How does a small helical protein grip a surface that mixes aromatic rings, exposed backbone and charges of both signs? The site considered here, on a nuclear transport factor 2 family protein from Oxalobacteraceae, poses that problem. Covering its rings calls for nonpolar side chains, yet any polar group covered along with them loses its water and needs a new partner.

Target sequence: MGTYISVRGWIACHEESVPQIKAVISSFIVRAEDYGFDAELAEMYNQGWVIPDTHINWTHYIFYGADIRIQRLGYIRDQLKTLSKEIKYSEDEISINLTGIFHADHEDGTESYVWKLADGEFHEEKQIIALSLYGDPS

Starting binder, a 69-residue minibinder with two helices: GEAREALHSYLTYLMRVYFVLVKRRVRRLDEAADDDSERAVFLRHPGVPRSALERIHADLQAFAAYLNQ

This is the structural model for those sequences.
């Protein structure tokens, strides 16, 4: 029926950044038309975010997972860009940026993207994953 | 330091492995489905279900506690 990309990954952040992270994610709903869909589908794709109530070793982890129609991929990618560039926690004049790694894998296994949040920036690397070479039945 | 990096590498690995396992189940559901709307596909393709993420998070908490001892 359409072409889908599976996106999943995690963000590590300070607990006090979580409300701002939620606000950024929610703010994208009103931008849905920029990505070719409506607010209802934007809200649906935002349900891929999972934000647990507890933290690990002073670090709060936030997760994403969803299969996204390829035409909508930018909706989530741009959330990640915005999060990485805008959300910082500062303590004692030291700014602590978000860190995270996401994989976006094409449904047919022929290409993937790795998205890395680090140092207040967003990095995308295209990788070719030949899953058909390793997983094909004989 | 190294413990934090090990934890993050383990988390990345778990999420990738778990996702592969989920995708196999979803393919079987797609073969049986008669509704291919974007919403219907999303509902059949949980990506990373919330309960699975919560379980992974609990495992990471236990692993991090072990590393801190």
């Amino acid at each position: 029926m359409g072409t889908y990309i599976s996106v999943r990954g995690w963000i590590a952040c300070h607990e006090e950044s979580v409300p701002q992270i939620k606000a950024v994610i929610s703010s994208f709903i009103v931008r849905a038309e920029d990505y070719g869909f409506d607010a209802e589908l934007a809200e649906m794709y935002n349900q891929g975010w999972v934000i647990p109530d507890t933290h690990i070793n002073w670090t709060h982890y936030i997760f994403y997972g969803a299969d996204i129609r390829i035409q909508r991929l930018g909706y989530i990618r741009d959330q990640l860009k915005t999060l990485s560039k805008e959300i910082k926690y500062s303590e004692d004049e030291i700014s602590i940026n978000l860190t995270g790694i996401f994989h976006a894998d094409h449904e047919d296994g022929t290409e993937s993207y790795v998205w890395k949040l680090a140092d207040g920036e967003f990095h995308e690397e295209k990788q070719i994953i030949a899953l058909s070479l390793y997983g094909d039945p004989s | 330091g190294e413990a934090r990096e090990a934890l993050h590498s383990y988390l990345t690995y778990l999420m990738r492995v778990y996702f592969v396992l989920v995708k196999r189940r979803v393919r079987r559901l797609d073969e049986a489905a008669d509704d291919d709307s974007e919403r219907a596909v999303f509902l059949r393709h949980p990506g990373v279900p919330r309960s699975a993420l919560e379980r992974i998070h609990a495992d990471l908490q236990a692993f991090a506690a072990y590393l801190n001892q």

The structures of these complexes and the verdicts on binding are all computed, not measured. Each mutant is built on the best design so far, the incumbent, and compared with it. Swaps always refer to the binder.

## Mutant 1: R16D, G47T

Binder Arg16 touches the target's His103 and pairs with Asp105, but lies near the like-charged Arg8. Binder Gly47 grazes target Ala66 and Asp67. What follows from R16D with G47T?

Prediction: The mutant is expected to bind about as well as the incumbent, which stays. Asp16 pairs with target Arg8, while Thr47 nestles against the strands and hydrogen-bonds to Ala66 and Asp67. Trading one salt bridge for another may bring little net gain.

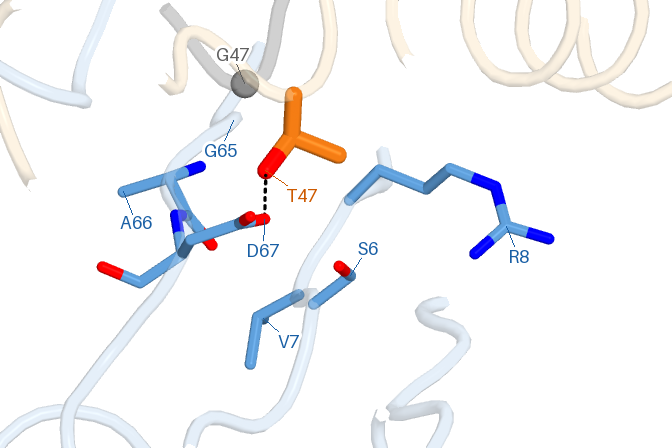
G47T among target Ser6, Arg8 and Gly65 to Asp67, with the old side chain gray, the new one orange and target residues blue. In every panel, a dashed line is a polar contact in that particular model; a bond that most other predictions lack is treated as absent in the text.

## Mutant 2: P46N, V48Y, L53W

In the second helix, Pro46 brushes target Gly65, Val48 rests on Arg8 and Gly65, and Leu53 covers Val50 and Phe63. How do P46N, V48Y and L53W fare?

Prediction: No real change in binding is expected, and the incumbent stands. Trp53 extends to target Tyr64 and Gly65, and Asn46 bonds to the Asp67 backbone. However, Tyr48 finds no lasting partner and binder Arg50 lets go, so gains and losses may cancel.

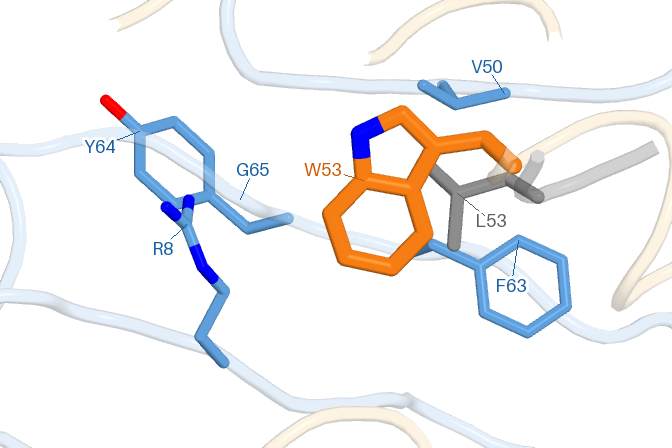
L53W beside target Val50, Phe63, Tyr64 and Gly65.

## Mutant 3: M15K

Met15, in the first helix, lies on the target's Arg8 and Gly9. Can the similarly long lysine of M15K do the same job?

Prediction: This is expected to be a far weaker binder, with no reliable placement on the target, and it is dropped. Lysine probably puts a charge where a neutral chain was sheltered, and next to a positive arginine.

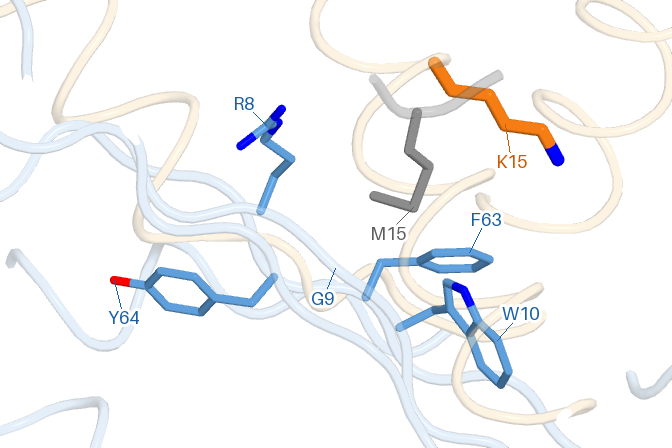
M15K laid onto the incumbent's pose, near target Arg8, Gly9, Trp10 and Phe63.

## Mutant 4: R4G, E38T, A64E

Binder Arg4 hydrogen-bonds to target Thr59, and Ala64 skims Ile56 and Asn57. Binder Glu38 touches target Leu41 and Arg69, bonds to Tyr45 and pairs with Arg72. What do R4G, E38T and A64E do?

Prediction: A much weaker binder is expected, its position uncertain, so the incumbent remains. Short, neutral threonine cannot reproduce the glutamate's salt bridge, a plausible cause, though the other swaps may contribute.

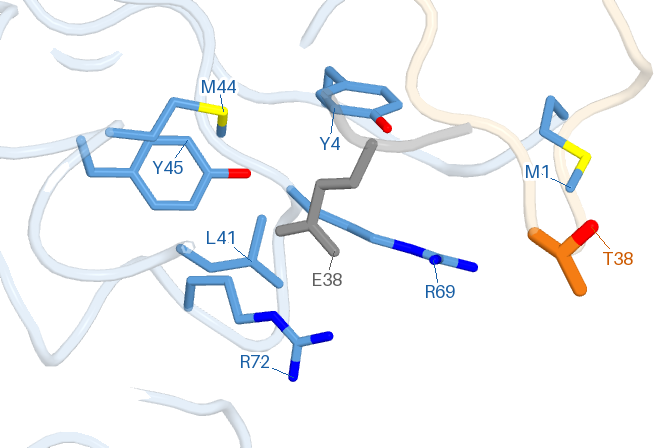
E38T laid onto the incumbent's pose, near target Leu41, Tyr45, Arg69 and Arg72.

## Mutant 5: T12N, K23R

Binder Thr12 hydrogen-bonds to target Trp10, and binder Lys23 forms a salt bridge with Asp67. Do the conservative swaps T12N and K23R matter?

Prediction: The pair is expected to make a far stronger binder and becomes the incumbent. Asn12 keeps the hydrogen bond and also lies against the Trp10 ring. Arg23 leaves Asp67 and only grazes the target's Ser6 and Asp105 to Glu107. These modest changes do not explain so large a gain, and neither swap can be credited alone.

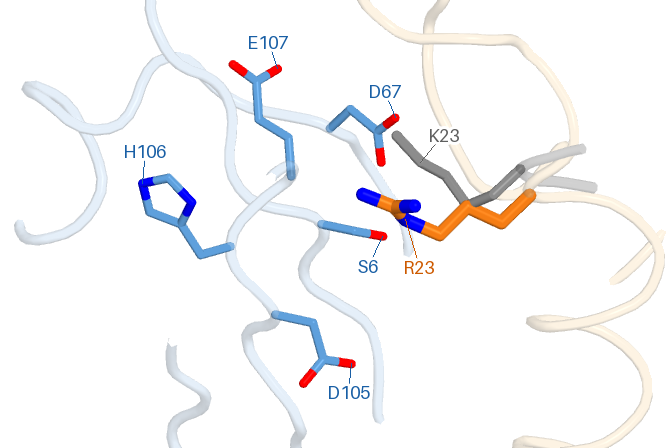
K23R with target Ser6, Asp67, Asp105, His106 and Glu107.

## Mutant 6: L11K, E31I

Binder Leu11 sits among the target's Trp10, Tyr61 and Phe63, whereas Glu31 has no regular partner. Where do L11K and E31I lead?

Prediction: The expectation is a much weaker binder with no settled binding mode, and both swaps are discarded. Burying a charge among three rings is the likelier cause, although the isoleucine could affect the binder's own helix.

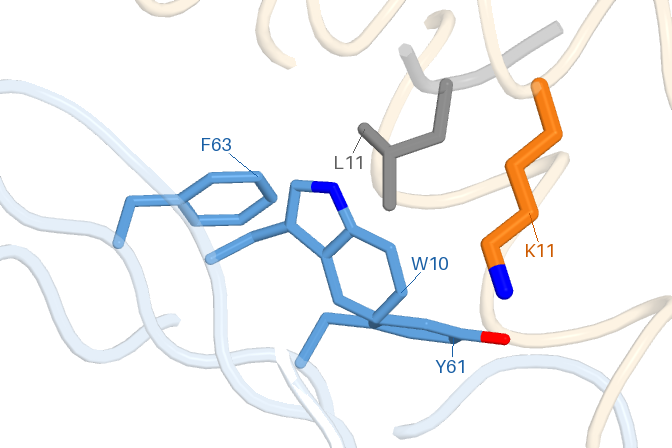
L11K laid onto the incumbent's pose, facing target Trp10, Tyr61 and Phe63.

## Mutant 7: R23L, V41L, Q61L

Binder Arg23 hovers near target Asp105 to Glu107, Val41 rests on Tyr4, and Gln61 leans on Ile56. What if R23L, V41L and Q61L put leucine at all three?

Prediction: This mutant is expected to be a far weaker binder and is set aside. No dependable complex emerges to show why. Losing a positive charge near acidic residues could matter, as could crowding at target Tyr4.

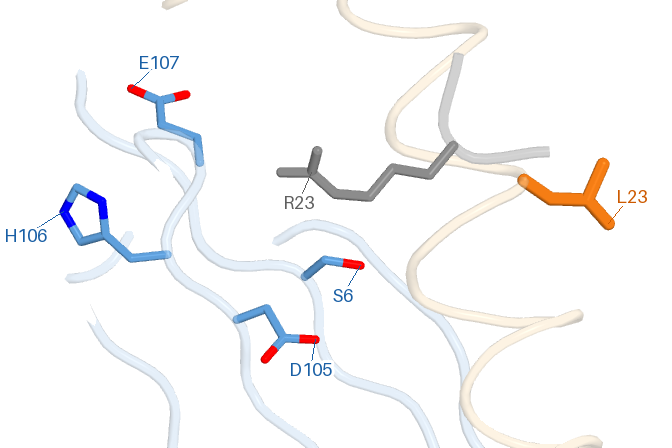
R23L laid onto the incumbent's pose, near target Ser6 and Asp105 to Glu107.

## Mutant 8: R23K, R39E, G47E

Binder Arg23 lightly meets the same acidic stretch, Arg39 lies on target Met44, and Gly47 sits close to Ala66 and Asp67. How does the site receive R23K, R39E and G47E?

Prediction: Again a much weaker binder is expected, without a trustworthy pose, and the incumbent holds. The new glutamates may be repelled by the target's Glu40 and Asp67, and restoring lysine may undo part of the earlier gain.

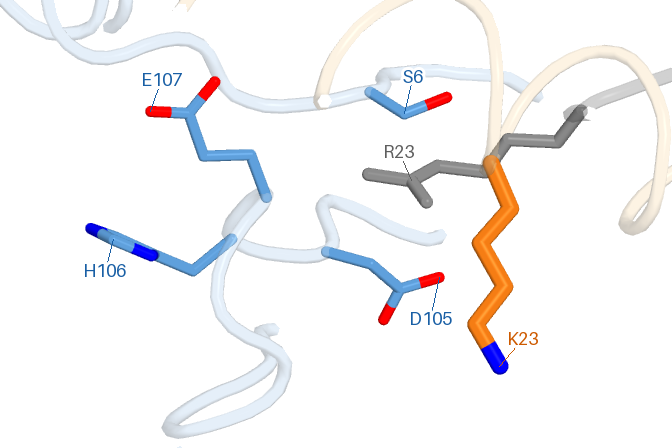
R23K laid onto the incumbent's pose, with target Ser6, Asp105, His106 and Glu107.

## Mutant 9: P49Q

Binder Pro49 makes no consistent contact with the target. What does a hydrogen-bonding side chain bring in P49Q?

Prediction: Binding is expected to stay roughly level, so the swap is not kept. Gln49 lies on target Gly65 and Ala66 and bonds to the Ala66 backbone. Binder Val48 and Glu38 each lose a contact, perhaps offsetting this.

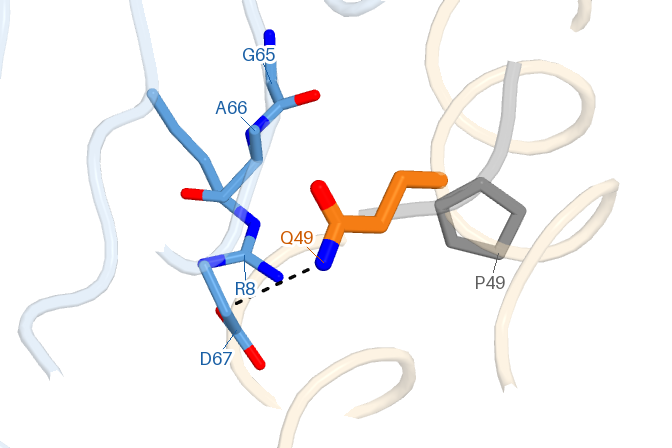
P49Q beside target Arg8, Gly65, Ala66 and Asp67.

## Mutant 10: H57M

Binder His57 fits against the target's Pro52, Ile56 and Phe63. How does the flexible, nonpolar chain of H57M compare?

Prediction: It is expected to give a stronger binder and takes over as incumbent. Met57 keeps Ile56 and Phe63 but leaves Pro52, and the pose shifts. Binder Asn12 switches from target Trp10 to His103, while Arg16 touches His103 and pairs with Asp105. The benefit may come from this repositioning as much as from local fit.

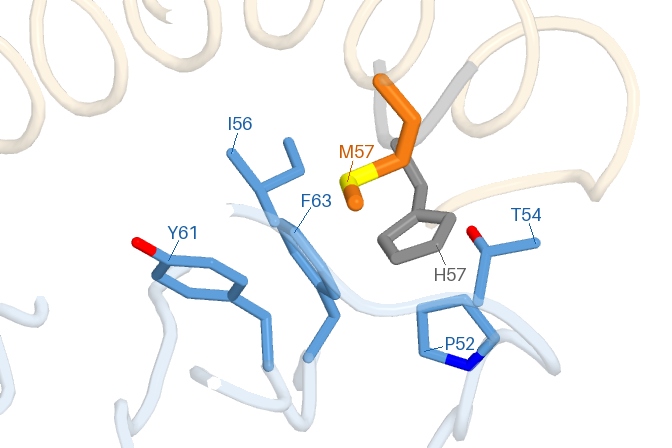
H57M among target Pro52, Thr54, Ile56, Tyr61 and Phe63.

## Mutant 11: D34E, M57H

Asp34, in the binder's loop, has no steady partner, and Met57 touches target Ile56 and Phe63. What comes of D34E with M57H?

Prediction: A weaker binder is expected, so Met57 stays. The pose moves again: His57 regains target Pro52, Asn12 returns to Trp10, and Arg16 loses His103 and Asp105. Since Glu34 still holds nothing, reversing the previous swap is the probable cause.

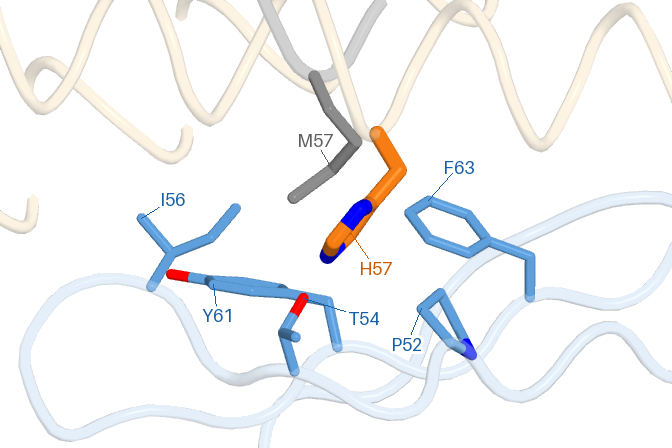
M57H with target Pro52, Thr54, Ile56, Tyr61 and Phe63.

## Mutant 12: F19R, R23Q

Binder Phe19 now covers target Ser6, Asp105 and Leu131, and Arg23 bonds to the Glu107 backbone. What happens when F19R and R23Q move the positive charge one helical turn?

Prediction: The result is expected to be a far weaker binder and is not adopted. Arg19 pairs with target Asp105 but lies against the positive Arg8, binder Arg16 loses its salt bridge, and Gln23 holds nothing. The new ion pair seems merely to replace an old one while other contacts vanish.

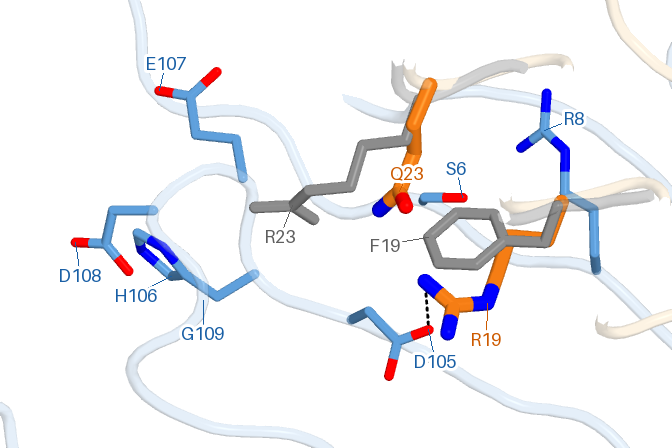
F19R and R23Q near target Ser6, Arg8 and Asp105 to Gly109.

## Mutant 13: P46Q, P49Q, M57H

The backbone of binder Pro46 bonds to target Arg8, Pro49 is unengaged, and Met57 meets Ile56 and Phe63. How do P46Q, P49Q and M57H combine?

Prediction: Together they are expected to make a stronger binder, the new incumbent. Gln49 bonds to target Asp67 and the Ala66 backbone, while Gln46 only brushes Gln47. His57 recovers Pro52, and binder Arg50 bonds to the backbones of target Gln47 and Trp49, although Arg16 loses its partners. Neither P49Q nor M57H helped earlier, so the combination may be what counts. Removing both prolines could let the helix settle differently.

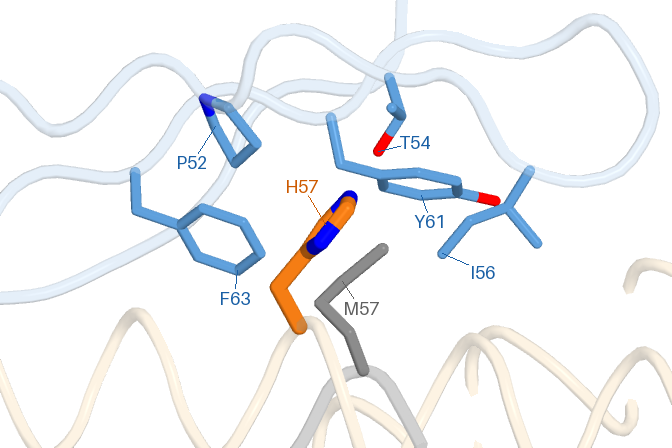
M57H against target Pro52, Ile56 and Phe63, with Thr54 and Tyr61 also drawn.

## Mutant 14: L11E

Binder Leu11 still touches target Trp10, Tyr61 and Phe63. What does a negative charge do here, in L11E?

Prediction: This mutant is expected to be a weaker binder, and leucine stays. Glu11 bonds to Tyr61 but loses Phe63, and binder Arg4 and His8 give up their hydrogen bonds. As with lysine, the aromatic patch probably repays too little of the cost of stripping water from a charge.

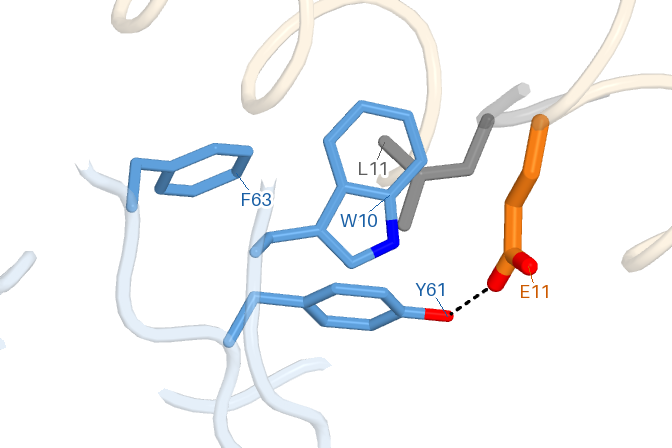
L11E among target Trp10, Tyr61 and Phe63.

## Mutant 15: E38K, V41I, Q46N

Binder Glu38 engages target Tyr45, Arg69 and Arg72, Val41 rests on Tyr4, and Gln46 skims Gln47. What is the effect of E38K, V41I and Q46N?

Prediction: A much weaker binder is expected, and none is retained. Lys38 abandons the arginines and barely reaches target Met1, Ile41 loses Tyr4, and Asn46 changes little. Charge reversal is the leading suspect, consistent with the earlier E38T mutant, though neither isolates it.

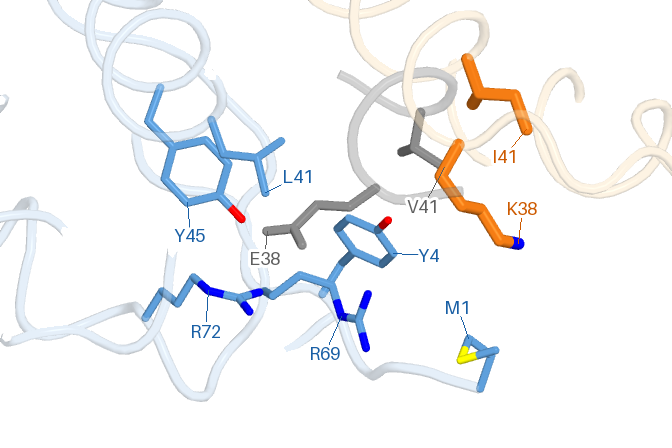
E38K and V41I near target Met1, Tyr4, Tyr45, Arg69 and Arg72.

## Mutant 16: R4E, F19A

Binder Arg4 bonds to target Thr59, and Phe19 now lies only on Arg8. What do R4E and F19A change?

Prediction: Binding is expected to be much the same, leaving the incumbent in place. Glu4 only grazes Thr59, and Ala19 still touches Arg8. Neither the hydrogen bond nor the ring appears essential in this pose.

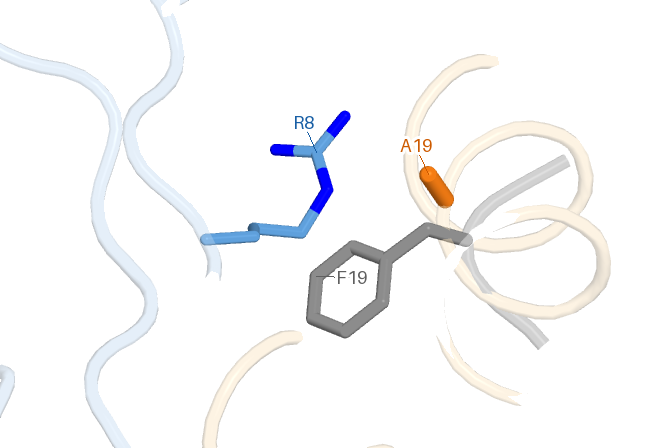
F19A next to target Arg8.

## Mutant 17: F19Y

Binder Phe19 rests on target Arg8. Does the hydroxyl added by F19Y make a difference?

Prediction: An equally good binder is expected, more or less, and phenylalanine remains. Tyr19 adds contact with target Ser6 but no hydrogen bond, again suggesting a tolerant position.

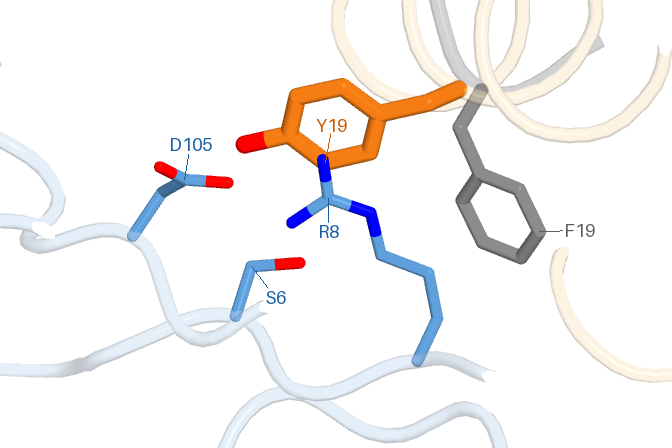
F19Y with target Ser6, Arg8 and Asp105.

## Mutant 18: L7V, N12S, Q49L

Binder Leu7 brushes target Ile56, Asn57 and Tyr61, Asn12 bonds to Trp10, and Gln49 bonds to Ala66 and Asp67. How do L7V, N12S and Q49L fare?

Prediction: Little change in binding is expected, and the incumbent is kept. Val7 remains peripheral, Ser12 loses Trp10, and Leu49 covers Gly65 and Ala66 without hydrogen bonds. New bonds from binder Gln46 to the target's Gly65 backbone and from binder Gln61 to Thr54 may compensate.

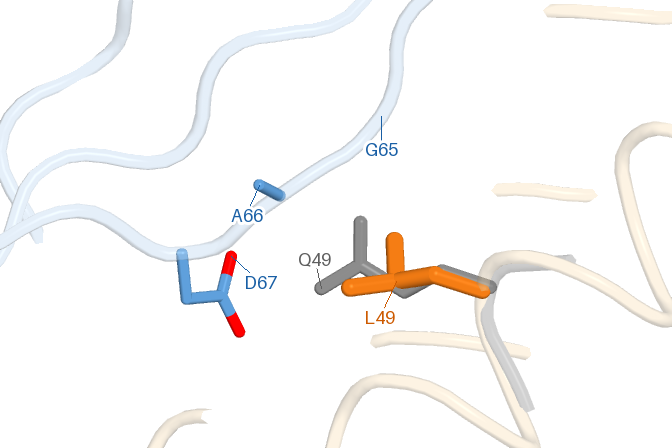
Q49L beside target Gly65, Ala66 and Asp67.

## What the target asks of a binder

The best design is mutant 13, carrying T12N, K23R, P46Q and P49Q, with His57 restored. It has a confidently modelled interface and is expected to be a far stronger binder than the start.

Final sequence: GEAREALHSYLNYLMRVYFVLVRRRVRRLDEAADDDSERAVFLRHQGVQRSALERIHADLQAFAAYLNQ

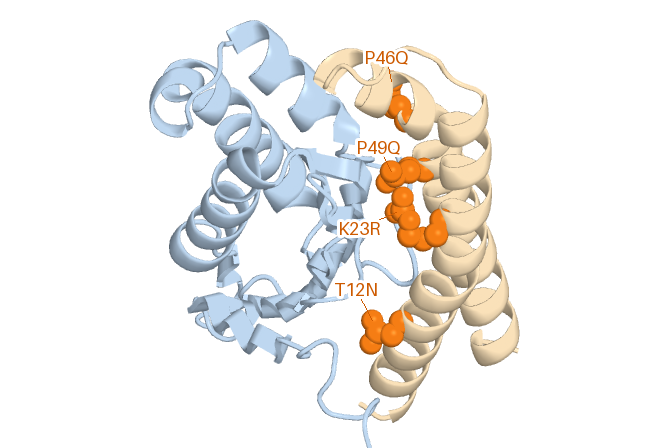
The whole final complex, target pale blue and binder pale orange, with side chains that differ from the start as orange spheres.

On the first helix, the predictions favor nonpolar side chains at Leu11 and Met15, over the target's Trp10, Tyr61, Phe63 and the aliphatic stem of Arg8. These have the clearest support from single swaps. Asn12 and Arg23 are favored as a pair. Every mutant replacing Arg23 is expected to bind far more weakly, but each carries other swaps, and the final model shows no firm contact for it.

On the second helix, the models favor acidic Glu38 facing target Tyr45 and Arg72, with small Val41 on Tyr4, though both rest on combined swaps. Binder Phe42, Leu53 and Leu60 supply nonpolar packing. Histidine or methionine can fill position 57 against target Ile56 and Phe63, depending on the rest of the helix. Glutamines at 46 and 49 are favored together with His57, and position 49 also appears to accept leucine. Position 4 seems forgiving, as does 19 with alanine or tyrosine.

The predictions argue against charge at 11, lysine at 15, losing the acid at 38 and, more tentatively, new acids near the target's Glu40 and Asp67. They favor judging any added hydrogen bond or salt bridge by what it displaces elsewhere.